# Side-chain changes in a minibinder against a winged helix-turn-helix regulator

The binder covered a surface of helices, strands and loops on a winged helix-turn-helix transcriptional regulator from Campylobacterales. This 66-residue minibinder lay against it mainly through its third helix.

Target sequence: MEKLVQTAKILSDINRVKILGLMQREKELCVCEICDTLKLSQPLVSRHLKQMREADLVETSQSGKWVIYKLKPNNTIDCFLKELQKSIQELPQIISCQKI

Starting binder: SSEEELKEKAKAIGSELMKKAEETGDKEYYKKAADIYEKAVDQVKDEDIKIELGANLNFAYSKLKQ

Predicted structure:
Amino acid sequence: MEKLVQTAKILSDINRVKILGLMQREKELCVCEICDTLKLSQPLVSRHLKQMREADLVETSQSGKWVIYKLKPNNTIDCFLKELQKSIQELPQIISCQKI
Amino acid sequence: SSEEELKEKAKAIGSELMKKAEETGDKEYYKKAADIYEKAVDQVKDEDIKIELGANLNFAYSKLKQ
């Protein structure tokens, strides 16, 4: 029951929902792309990503010195993601980082 | 833990350097911040600490490329 509440709290913030939508659309993101695309500060985005990672909604991988974020498979939020998919094109076009 | 303390120290120093970079427009401060974060990442083993420091490092890198 506590995990459901944690997940619901993550989904209750508009900026975290926008980040989920960007990940659904773009597949892989770094923190700078999220900051630039959503016009959010790095401390805020990093805090959101930490909370989402701790809730098992996102996972990370390493590409050289770059930390890459993507959606972690999670059956608990499948219906939410299906509904979110209907509006992901309303999110801004990605502002990509060069990862070299 | 000592890794948590190293992380917090690196974040404090890096944050001040990045703030100076924004205030002055001098990108050398972003480079100094990146050096601090990179050294800290190399010294820790905890994956969550590496990710947190890595995100700060990646942001500093992105500003150097602009």

All structures and effects described here came from computational prediction, and none was measured.

## Along the third helix

The first mutant was E52F/N56P/K65I. Binder Glu52 had formed a salt bridge with target Lys50, Asn56 had hydrogen-bonded to target Gln42, and binder Lys65 to the backbone of target Gln98 and Ile100. Introducing these changes decreased the predicted affinity. The model could not place the mutant reliably, and no single change could be blamed.

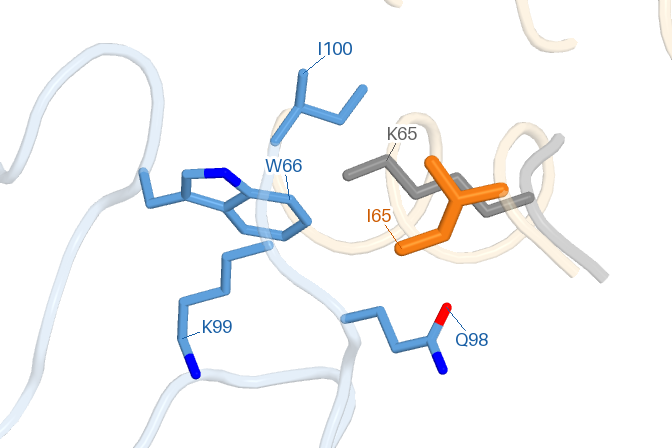
K65I near target Trp66, Gln98, Lys99 and Ile100, with the old side chain gray, the new one orange and target residues blue. Only one of the repeated predictions is pictured each time, with dashes for its possible hydrogen bonds; the discussion ignores those that don't recur across predictions.

In D48A/F59Y/Q66V, binder Asp48 had paired with target Arg53, Phe59 had rested on target Cys35 and Gln42, and the terminal Gln66 had grazed target Asp36. Computed affinity fell relative to the starting design. The binding arrangement was uncertain, leaving the cause unresolved.

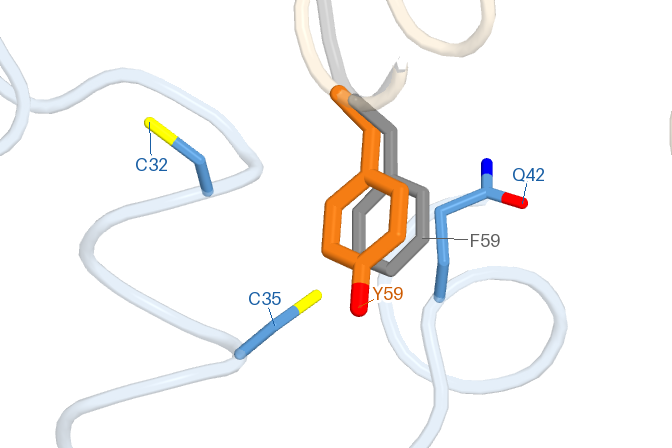
F59Y beside target Cys32, Cys35 and Gln42.

E47Q neutralized a third-helix glutamate that had no lasting target contact. The variant was expected to keep about the same affinity. Gln47 also stayed clear of the target, which probably made the charge unimportant.

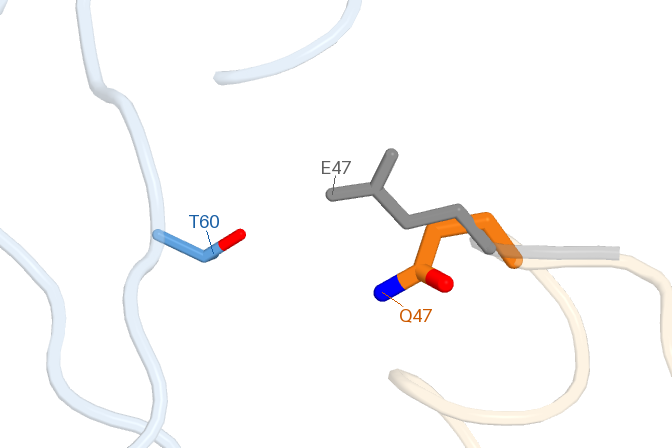
E47Q shown with target Thr60.

D42W/D48Q/A55Y replaced binder Asp42, off the interface in the second helix, Asp48, the partner of target Arg53, and Ala55, which lay against target Val31. The modelled grip was looser than before, with no dependable placement. Tyrosine may have been too large for the alanine's space, but that change was not isolated.

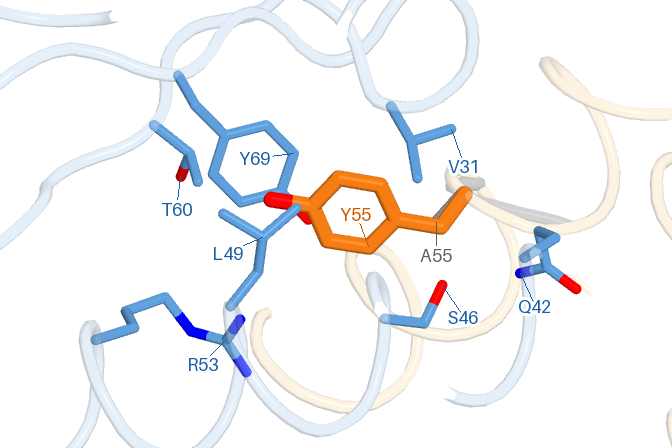
A55Y laid onto the earlier design's pose, among target Val31, Gln42, Ser46, Arg53 and Tyr69.

Y61M changed a third-helix tyrosine that had leaned on target Lys65 and Trp66. Introducing it greatly increased the predicted affinity, and this mutant became the current lead. Met61 touched the same residues, while binder Gln66 gained a hydrogen bond to target Asp36. Flexible methionine may have fitted them better than a rigid ring, though the contacts hardly explained so large a gain.

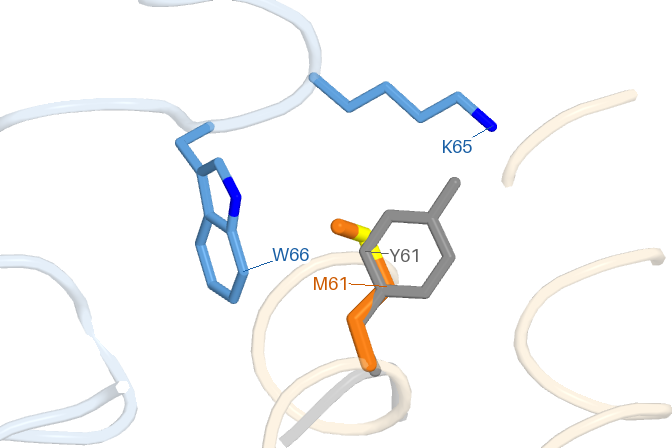
Y61M beside target Lys65 and Trp66.

## Charged edges and nearby packing

E38R/S62D/K63V altered binder Glu38, a second-helix residue salt-bridged to target Lys65, Ser62, which touched target Cys32, and Lys63, which paired with target Asp36. Computed affinity dropped far below that of the current lead, and the complex could not be modelled with confidence. Arg38 facing a lysine and Asp62 near an aspartate could both have caused repulsion, but their effects were not separated from the loss of Lys63.

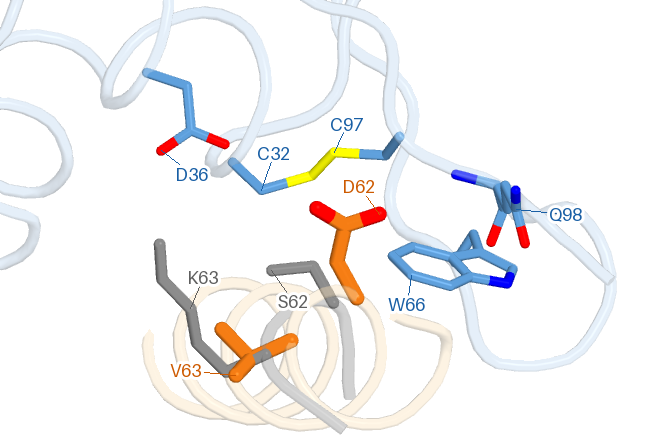
S62D/K63V laid onto the earlier design's pose, near target Cys32, Asp36, Trp66, Cys97 and Gln98.

I51G removed a binder side chain that had nestled against target Arg53 and Thr60. The variant was expected to lose much of its affinity. No reliable arrangement emerged. Glycine probably left a gap in the packing and may also have destabilized the third helix.

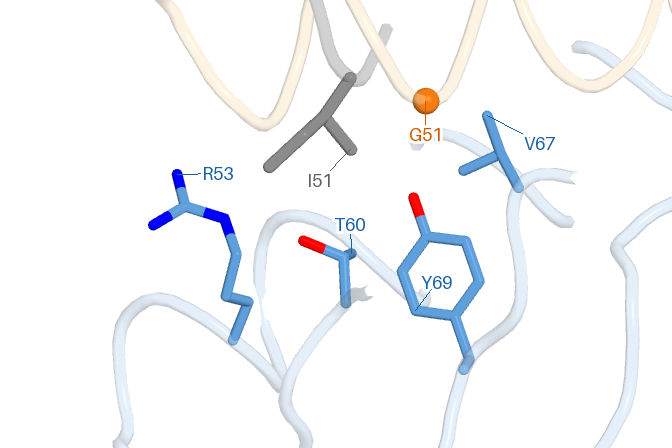
I51G near target Arg53, Thr60, Val67 and Tyr69.

D48Y replaced the binder aspartate that paired with target Arg53. The modelled grip was looser than the current lead's. Tyr48 lay against the arginine without a salt bridge, and binder Ile51 lost its own contact with it. The ring apparently made a poor substitute for a polar interaction and disturbed its neighbor's packing.

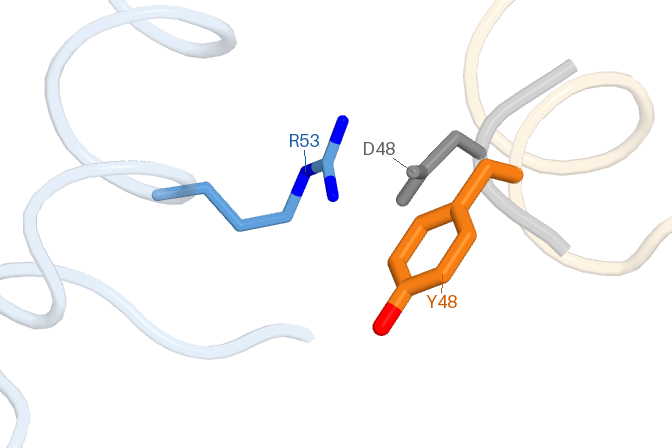
D48Y beside target Arg53.

E38W exchanged the binder glutamate that both touched and paired with target Lys65. Introducing it increased the predicted affinity, so it was added to Y61M in the current lead. Trp38 kept the packing without the salt bridge, perhaps because a broad ring suited the lysine's hydrocarbon stem. Elsewhere, binder Lys7 no longer sat near the like-charged target Lys50, which may have helped, and binder Lys63 lost its bridge to target Asp36.

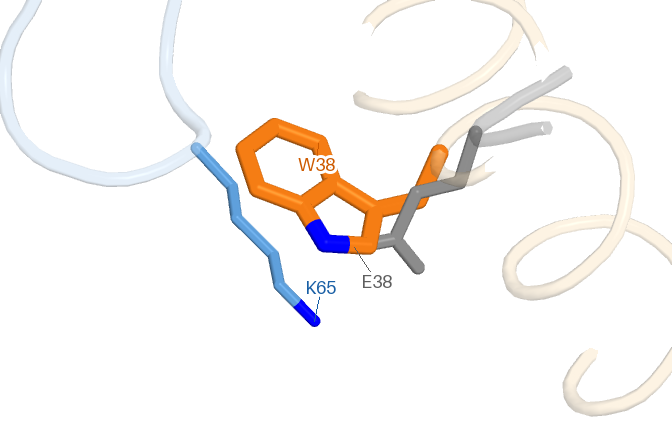
E38W beside target Lys65.

## The middle of the interface

A55D put a carboxylate where binder Ala55 had touched only target Val31. Computed affinity rose relative to the current lead, and the change was kept. Asp55 retained that contact and also touched and hydrogen-bonded to target Ser46 and Tyr69. Their hydroxyl groups probably offset the cost of bringing a charge into the interface. Binder Glu52 also regained its bridge to target Lys50, and binder Lys65 its bond to the backbone of target Ile100.

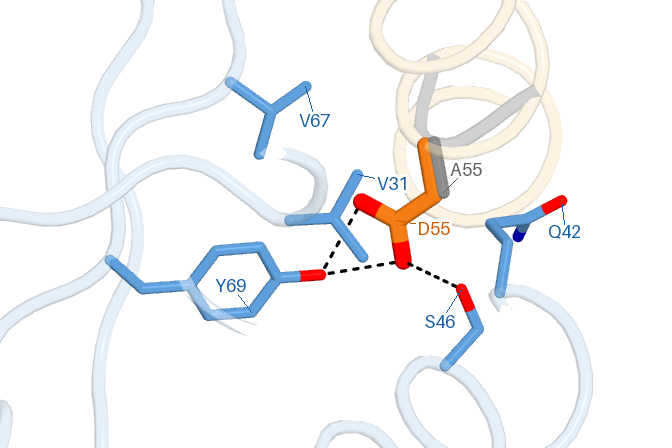
A55D among target Val31, Gln42, Ser46, Val67 and Tyr69.

N56P/F59V/K65N followed. In the current lead, Asn56 only brushed target Gln42, Phe59 covered target Cys32, Cys35 and Gln42, and binder Lys65 bonded to the backbone of target Gln98 and Ile100. The variant was expected to gain affinity, and all three changes were carried forward. Pro56 settled against Gln42, Val59 kept Cys32 and Gln42, and Asn65 kept the bond to Gln98. Smaller side chains may have let the helix sit closer, but none could be credited alone. Proline usually strains a helix, yet its presence here suggested that it need not have caused the first mutant's loss.

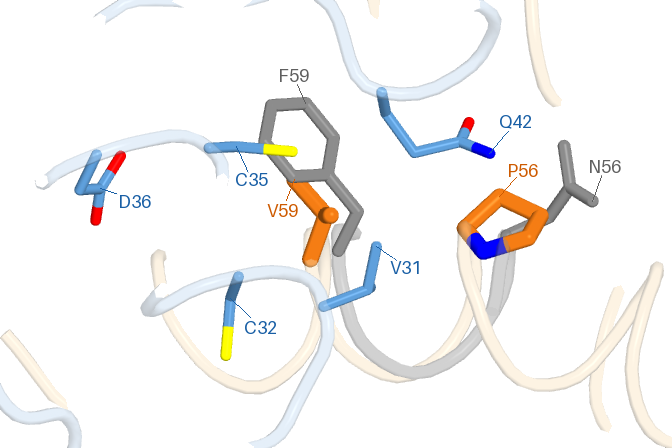
N56P/F59V near target Val31, Cys32, Cys35, Asp36 and Gln42.

## Around target Lys65 and Trp66

N58K replaced a binder asparagine that hydrogen-bonded to the backbone of target Lys65 and Val67 and rested on Trp66. The modelled grip was far looser than before. Lys58 reached target Cys30, Cys32, Trp66 and Cys97 but made neither bond. Binder Ile51 and Leu57 picked up contacts, while Met61 lost its packing and Asn65 its hydrogen bond. The short amide had probably held the helix in register with the target's strand.

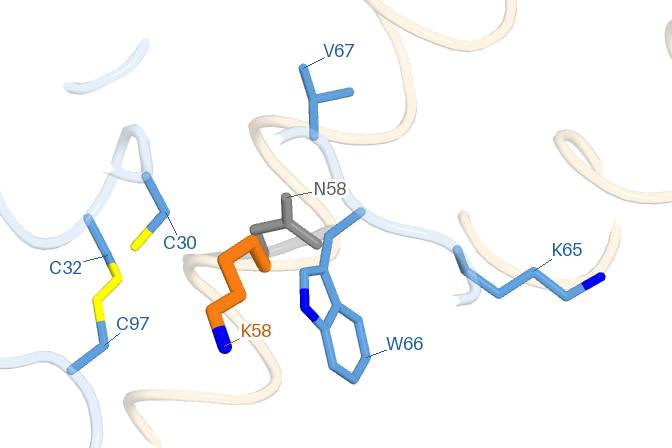
N58K among target Cys30, Cys32, Lys65, Trp66, Val67 and Cys97.

W38H shrank the binder ring lying on target Lys65. Introducing it left the predicted affinity essentially unchanged, and Trp38 stayed in the current lead. His38 touched the same lysine, suggesting that a smaller ring sufficed.

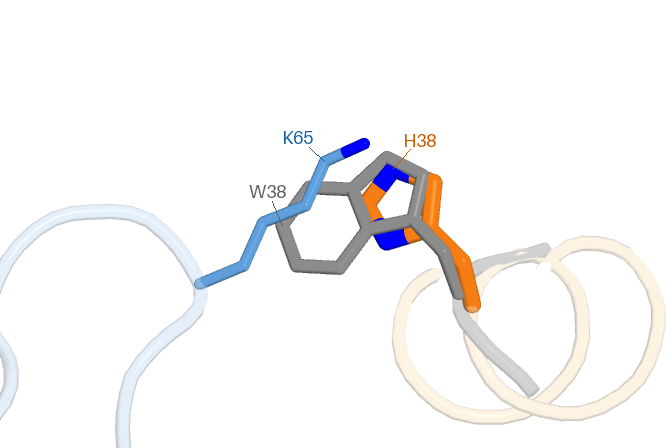
W38H beside target Lys65.

I51T/N58T/N65S changed binder Ile51, which touched target Arg53 and Thr60, Asn58, which bonded to the backbone of target Lys65 and Val67, and Asn65, which bonded to that of target Gln98. Computed affinity fell far below the current lead's. Thr51 lost Thr60, and Ser65 only skimmed Gln98. Thr58 touched target Cys30, Val31 and Trp66 and kept the bond to Val67, but lost the one to Lys65. Although binder Ser62 gained contact with Trp66, weakening several anchors together probably outweighed it.

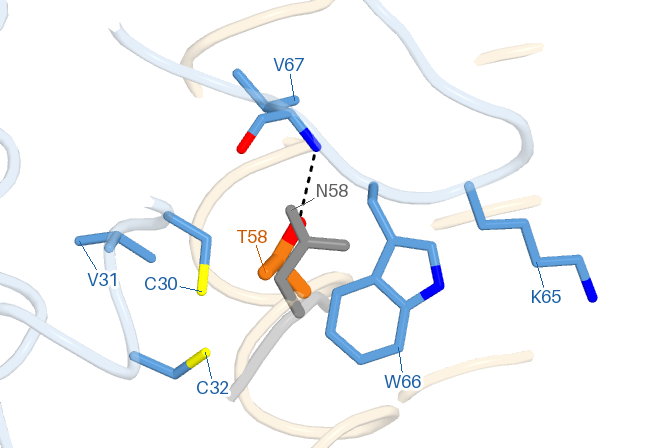
N58T among target Cys30, Val31, Cys32, Lys65, Trp66 and Val67.

## Opposite target Arg53

D48Q, this time alone, removed the charge from the binder's salt bridge to target Arg53. The variant was expected to keep roughly the affinity of the current lead and was not adopted. Gln48 hydrogen-bonded to the arginine, so a neutral polar partner seemed sufficient. This pointed toward the other changes as the source of the loss in D42W/D48Q/A55Y.

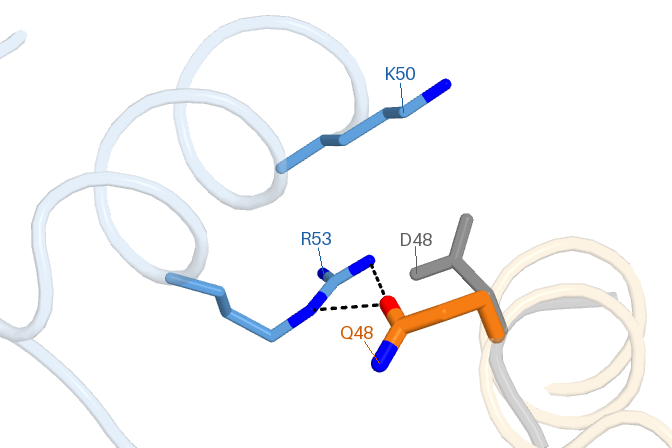
D48Q near target Lys50 and Arg53.

D48E lengthened the binder's acidic partner for target Arg53 by one carbon. The modelled grip was no tighter or looser than before, and Asp48 was retained. Glu48 preserved the salt bridge, presumably because both side chains could flex to accommodate the extra length.

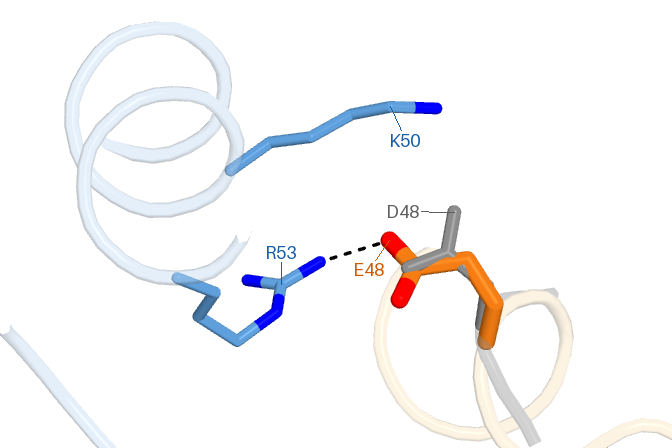
D48E near target Lys50 and Arg53.

## The whole interface

The best design carried E38W/A55D/N56P/F59V/Y61M/K65N. Its interface was modelled with confidence, and its predicted affinity was far above that of the starting design.

Final binder: SSEEELKEKAKAIGSELMKKAEETGDKEYYKKAADIYWKAVDQVKDEDIKIELGDPLNVAMSKLNQ

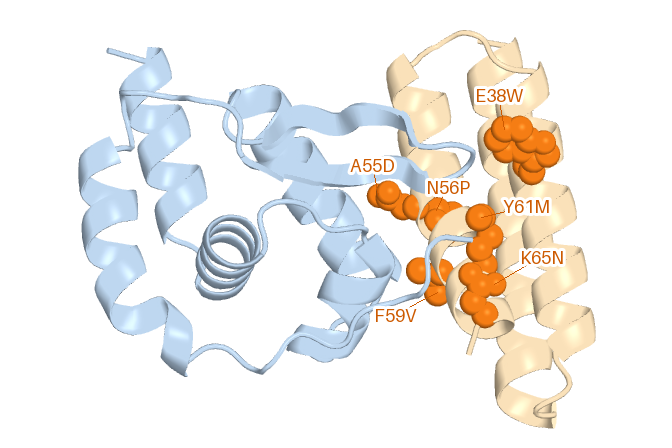
The whole final complex, with the target pale blue, the binder pale orange and side chains differing from the start as orange spheres.

The predictions favored a third helix anchored by short polar side chains and hydrophobic packing. Binder Asn58 supplied hydrogen bonds to the backbone of target Lys65 and Val67, and Asp55 met the hydroxyls of target Ser46 and Tyr69. Ile51 provided nonpolar bulk against target Arg53 and Thr60, while methionine was preferred to tyrosine at position 61, against target Lys65 and Trp66. Pro56, Val59 and Asn65 were favored as a set.

The edges allowed more choice. Binder position 38 took tryptophan or histidine against target Lys65, and position 48 took aspartate, glutamate or glutamine opposite target Arg53. The predictions argued against glycine at 51, lysine at 58 and tyrosine at 48. Less certainly, since these came with other changes, they also disfavored a large ring at 55, threonine at 51 or 58, and charges at 38 and 62 that matched those nearby on the target.